# Side-chain swaps in a minibinder against a Brevundimonas phosphoesterase

The target was a calcineurin-like phosphoesterase domain-containing protein from Brevundimonas: MAAALELGALLTIKRRRLYGMHEDVAVTSYYTDYQGVRFIVLDGTAGTSLDALDSQTRWLDQTLASSTARWNIVVQHQPIYTCARPNDTEALKAAWEPIYRARGVDMVLQGHDHCYSRITDGEGKASGEARRAQGAAQGPVYVVSVAGPKMYGLNNRALTQPDRVAADTQMYQTIDVEAGRLRYRAYTVSGVLYDAADIVRAADGTKTLREPAEALPPLRLCDGGAGPDGAPGVGSKK

The starting design was an 80-residue minibinder: MARVSIGEVEVPGADDSDLEDLSYDSMIFIVHLPDGAFLELIIIDLDDGDFEVVMRLYPKEDLDEREKKIRRRLLEFLER

In silico complex, binder last:
């Protein structure tokens, strides 16, 4: 623990998939444990092949089943639930979402879609709320984000499915890991708090999501126009 | 598919710690750990369906400087 800090330890895990390089999915998927968190990196691009998806899916299930970490966080590029692309990433959703739910994954960190969304516990606020009202456990917190300037317009589901959404907003996020809590915050690049959620773990292991009472800015839903790169504009409804 | 231990692997060319390679698709998380350290987690979308995940562990003392560098780099996109 302290030895890694004293060495100024820098672990850069650079996983790269070039077209045609990923004949063995094991090369592009991995996990690492640190300070009570298991970080699991998955390669959703490889998931477009049935063999690669099946192999990675079995490995994912085993990796989560064997986890003794207090918190399990998945990192993937292509999102389970999209906020800009018209369709969710259906092959990944079908294969991985049930595992994330069954194994109690706490957060799924995603990119690719060039929008911001936080979706807790399923495919829309009403669906997630209904499951919890019927006694289901708190499901994973799915985050799609973008730090760079390339932005896509929000899809038709973005106003009803996410707990929090933004168009045309560069963001970075912080996660504070505590024994009983993951504190998630999203900030605009200028430092404005845009989103917040805590995953709280009770002594009996039950997890609940708490959203802070503090006021957040209005939803940034920018209408019309081309995006910064000339693509169809952030906020356009397609 | 593998287990990777923090502090055991150094990727050649990974000393671009100044965030010079941030792409349009970057996603950035700063994960604060119980021992005070923080993990800089970056997903970089590369062309042709490829991507890169960078995980860098830093001591608490570096947090203010790293966060400033991240914000400065991201704000440069707005100024272009």

The site was built largely of strands and loops. The binder's second strand paired with the target backbone from Gln173 to Val177, while its sheet met target Phe39, Val75 and Leu109. Target His77, His114 and the loop around Pro149 offered further contacts. Every structure and outcome here was predicted, and no binding was measured.

## V4L + M27Q + D50E

The predicted effect of V4L + M27Q + D50E was neutral for binding. Binder Leu4 and Gln27 kept their predecessors' contacts, the latter with target Gly111 and Ser145. The longer Glu50 moved its hydrogen bond from the backbone of target Arg17 to that of Tyr19.

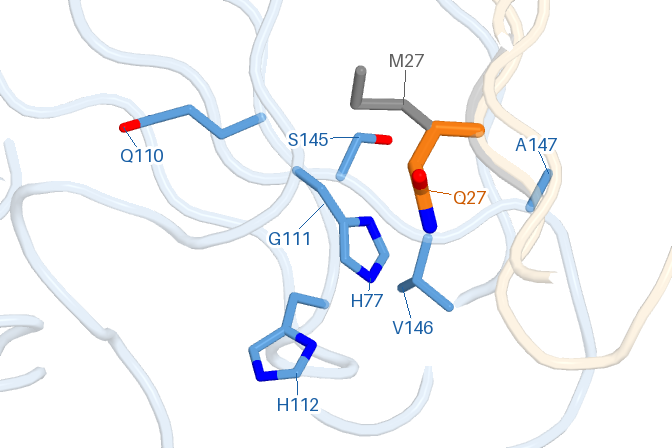
M27Q near target Gly111 and Ser145, with the old side chain gray, the new one orange and target residues blue. Throughout, dashed lines are the polar contacts of just the one model drawn; the text counts only contacts that most of the models share.

## V4I + H32N + F51R

The V4I + H32N + F51R mutant was predicted to bind about as well as the running best. The pose shifted, and binder Asn32 gained a hydrogen bond to target Asp176. Perhaps offsetting that, Ile4 lost target Ile13, and Arg51 kept target His77 but not Asp43.

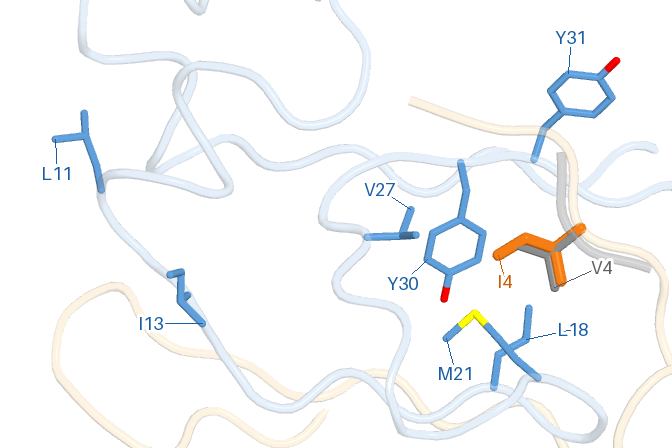
V4I with target Ile13, Tyr30 and Tyr31.

## D35E + E52L + L57I

In the model, D35E + E52L + L57I looked like neither a better nor a worse binder. Binder Glu35 lost the hydrogen bond to target Tyr34, and Leu52 exchanged a salt bridge with target Lys14 for contact with Ala9 and Leu11. In a shifted pose, Ile57 reached target Leu5 and Leu7.

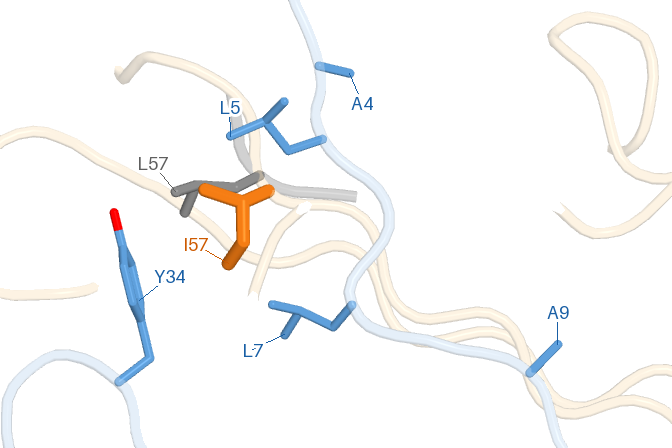
L57I with target Leu5, Leu7 and Tyr34.

## V4I + I6S + D50E

The computed verdict on V4I + I6S + D50E was unchanged binding. Binder positions 4 and 6 let go of the target, including Tyr30 and Tyr34, and Glu50 only grazed target Arg16 and Arg17. The binder's N-terminus evidently contributed little.

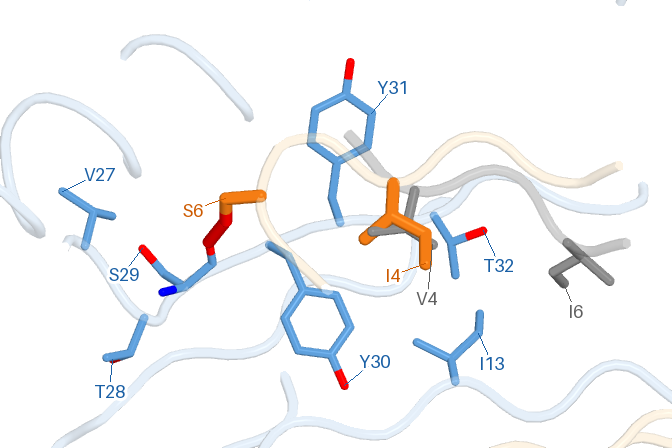
V4I + I6S near target Ile13, Tyr30 and Tyr31.

## R3K + F51E

R3K + F51E was neutral with respect to predicted affinity. Binder Lys3 lay against target Tyr31, as arginine had. Glu51 gained a salt bridge to target Lys14 and a hydrogen bond to Thr45, but repulsion from nearby Asp43 may have cancelled the benefit.

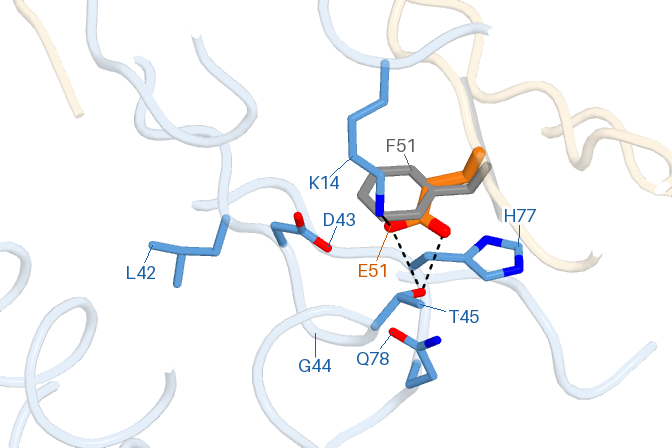
F51E among target Lys14, Asp43, Thr45 and His77.

## D25S + L41K + D50E

The modelled effect of D25S + L41K + D50E was strongly unfavorable for binding. The pose moved, binder Ser25 lost the hydrogen bond to target His114, and Glu50 made no lasting contact. Lys41 put a charge against hydrophobic target Val75, probably a costly place to shed water. Since D50E had been tolerated before, suspicion fell on the other two swaps.

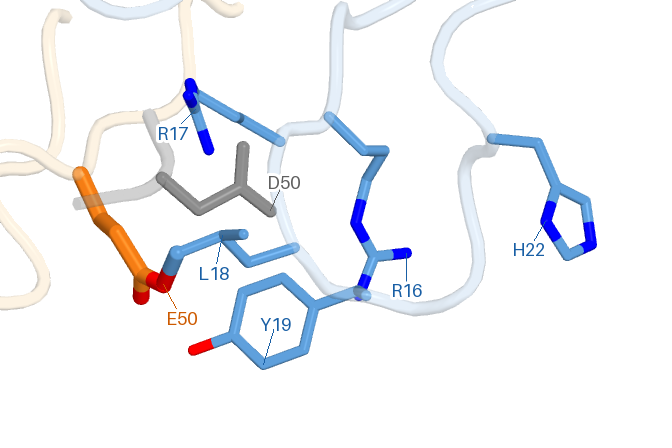
D50E near target Arg16, Arg17 and Tyr19.

## R3E + V31I + F51K

R3E + V31I + F51K was expected to bind about as well as the running best, still the starting design. Binder Glu3 hydrogen-bonded to target Tyr31 but sat near the like-charged Asp33. Ile31 kept valine's partners, target Phe39 and Ile175, while Lys51 retained target His77 and lost Asp43.

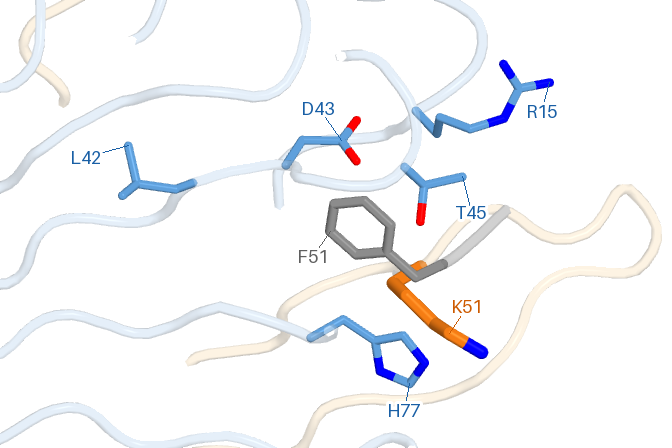
F51K with target Asp43, Thr45 and His77.

## M27Q + H32K + E67M

M27Q + H32K + E67M looked like a better binder in the prediction and became the running best. Binder Lys32 preserved the strand pairing, touched target Thr174 and formed a salt bridge with Asp176. Met67 rested against target Tyr172 without glutamate's hydrogen bond, and Gln27 kept methionine's partners.

The new charge pair was an attractive explanation, as asparagine's hydrogen bond there had accompanied no gain. However, the pose also shifted, and none of the swaps was tested alone.

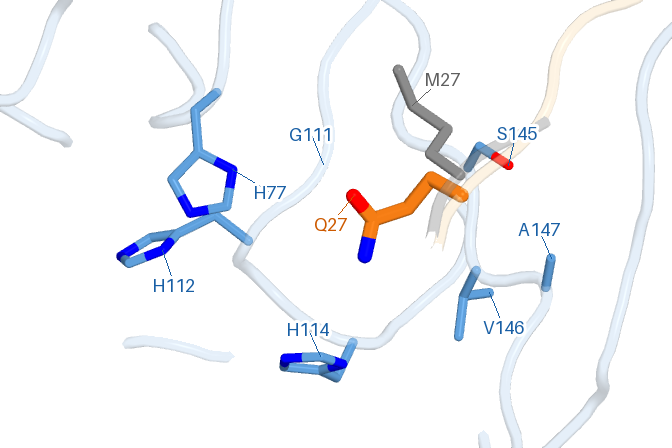
M27Q with target Gly111, His112 and Ser145.

## D50E + L75F

The predicted verdict on D50E + L75F was unchanged binding. With a shift in pose, binder position 50 went from brushing target Thr45 and His77 to lying against Arg17. Phe75 only skimmed target Val189 and Ser190, where leucine had fitted snugly.

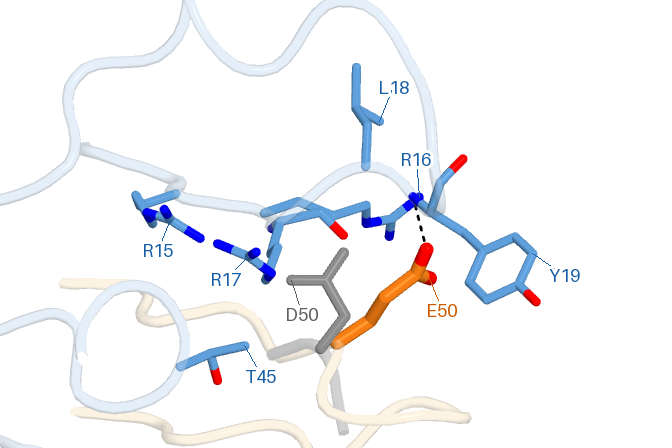
D50E with target Arg17, Tyr19 and Thr45.

## D25L + F51N

D25L + F51N reduced predicted affinity for the target. Binder Leu25 left target Lys150 for Ala147 and Gly148, and in the altered pose binder Tyr24 lost target Pro149 and Lys150. Asn51 hydrogen-bonded to target Thr45 but lost Asp43. Because other polar residues had been tolerated at 51 in the starting design, the disturbed loop seemed the likelier cause.

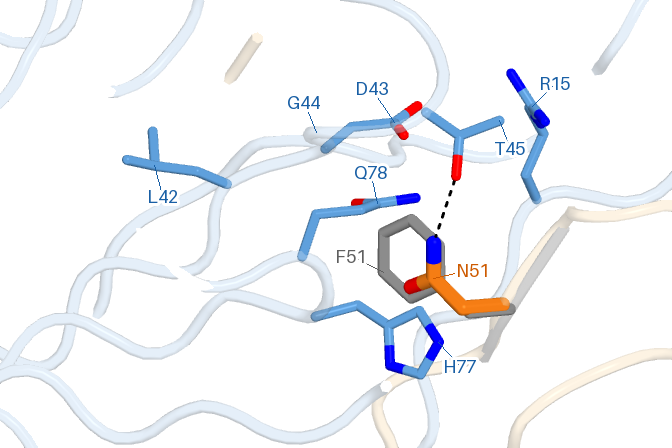
F51N with target Asp43, Thr45 and His77.

## D21E + Y24F + Q27Y

The computed effect of D21E + Y24F + Q27Y was unfavorable for binding. Binder position 21 stayed clear of the target, while the bulky Tyr27 added contacts with target His77, His112 and Val146. The pose shifted, and Phe24 lacked tyrosine's contact with target Pro149 and its backbone hydrogen bond to Lys150. Those losses may have outweighed the gains.

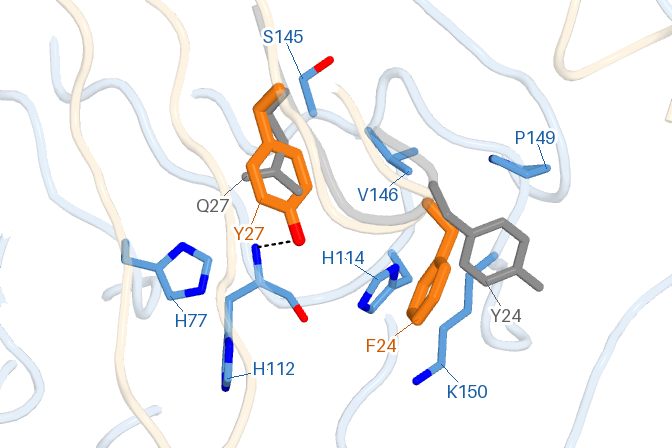
Q27Y + Y24F with target His112, Ser145, Pro149 and Lys150.

## V31I + L33F

V31I + L33F was predicted to bind more avidly than the running best, and replaced it. Leucine at binder position 33 had touched target Tyr34 and Gln35; phenylalanine also reached Val37, Phe39 and Val177. Ile31 kept the same partners as valine. In the new pose, binder Met55 paired with the backbone of target Ile13.

Better filling of a hydrophobic pocket by Phe33 was the natural reading, especially as V31I had appeared in a neutral mutant, though a joint effect remained possible.

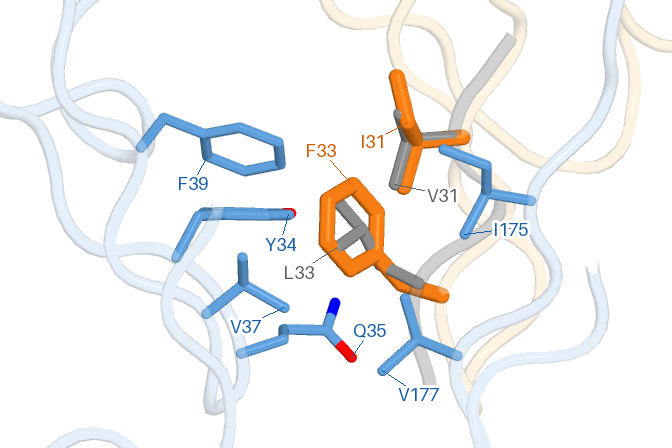
L33F + V31I with target Tyr34, Val37, Phe39, Ile175 and Val177.

## I6T + I28V

As modelled, I6T + I28V looked no better or worse than the running best. Binder position 6, previously disengaged, only brushed target Lys14 and Arg15. Val28, β-branched like isoleucine, preserved the contact with target Tyr172 and the backbone bond to Gln173, and added Ala147.

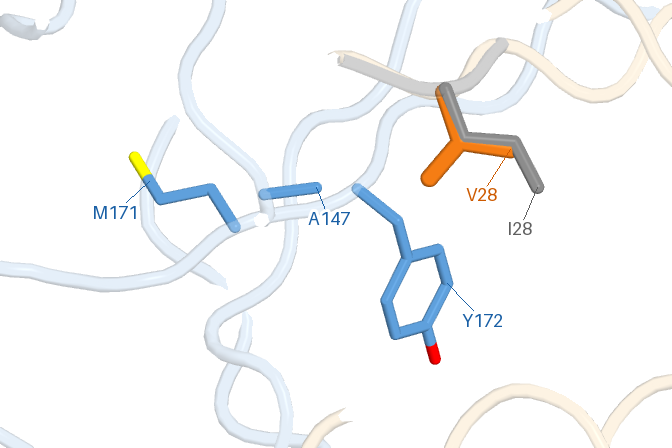
I28V with target Ala147, Met171 and Tyr172.

## E10L + F29M + L46D

The predicted verdict on E10L + F29M + L46D was reduced binding. Binder Phe29 had spanned target Leu109, Val143, Ser145 and Gln173, whereas methionine reached only Leu109. Losing the ring plausibly left that patch underfilled. But the pose moved too, and Leu10 and Asp46 lost target Thr12 and Arg16 respectively, so the blame could be shared.

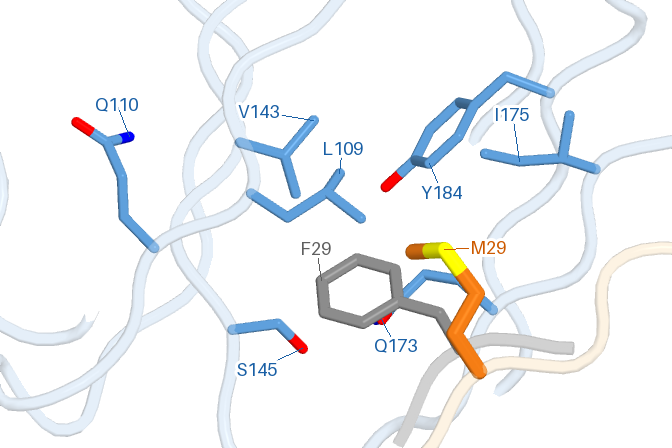
F29M with target Leu109, Val143, Ser145 and Gln173.

## F51W + R56M

F51W + R56M lowered the expected affinity. Binder Trp51 gained target Leu42 and a hydrogen bond to Thr45, but lost the backbone pairing with Arg17, and neighboring binder Gly49 and Asp50 lost contacts too. Met56 removed a like charge near target Lys14 but gave up Thr12. The larger ring may have unsettled this end of the strand, although the swaps were not separated.

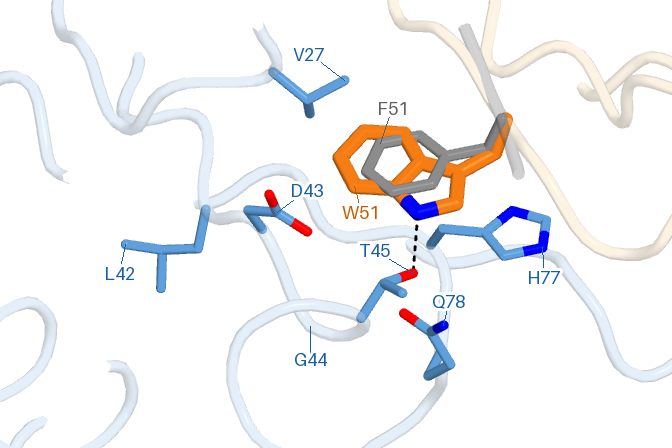
F51W with target Leu42, Asp43, Thr45 and His77.

## The final design

The best design carried M27Q + V31I + H32K + L33F + E67M. It was predicted to bind far better than the start, with a confidently modelled interface.

Final sequence: MARVSIGEVEVPGADDSDLEDLSYDSQIFIIKFPDGAFLELIIIDLDDGDFEVVMRLYPKEDLDERMKKIRRRLLEFLER

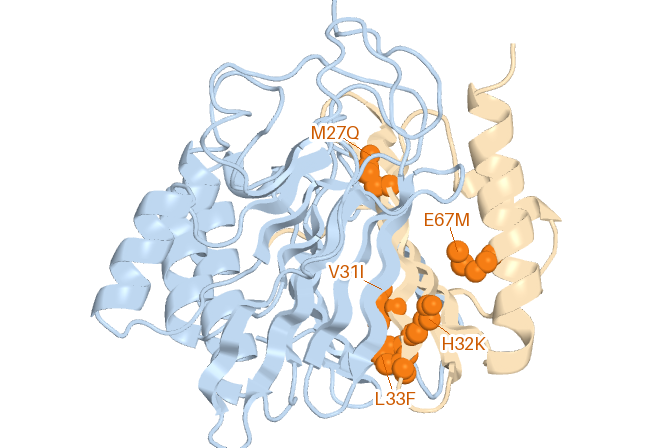
The final complex, with the target pale blue, the binder pale orange and side chains that differ from the start as orange spheres.

## What this target wants

The predictions favored backbone pairing by the binder's second strand along target Gln173 to Val177, and by its fourth along target Leu11 to Arg17. On the second strand, they favored phenylalanine at 29 and 33, a branched hydrophobe at 28 and 31, and lysine at 32 facing target Asp176. Methionine at binder position 67 was compatible with target Tyr172. These preferences were all inferred from combined swaps.

The better-ranked designs also kept binder Tyr24 and Asp25 by the target's Pro149 loop, and Leu41 against target Val75. The binder's N-terminus and position 50 were forgiving, and 51 accepted charged residues in the starting design. The models argued against a charge at 41, tyrosine at 27, tryptophan at 51 or losing the ring at 29, and against gaining side-chain contacts at the expense of backbone pairing.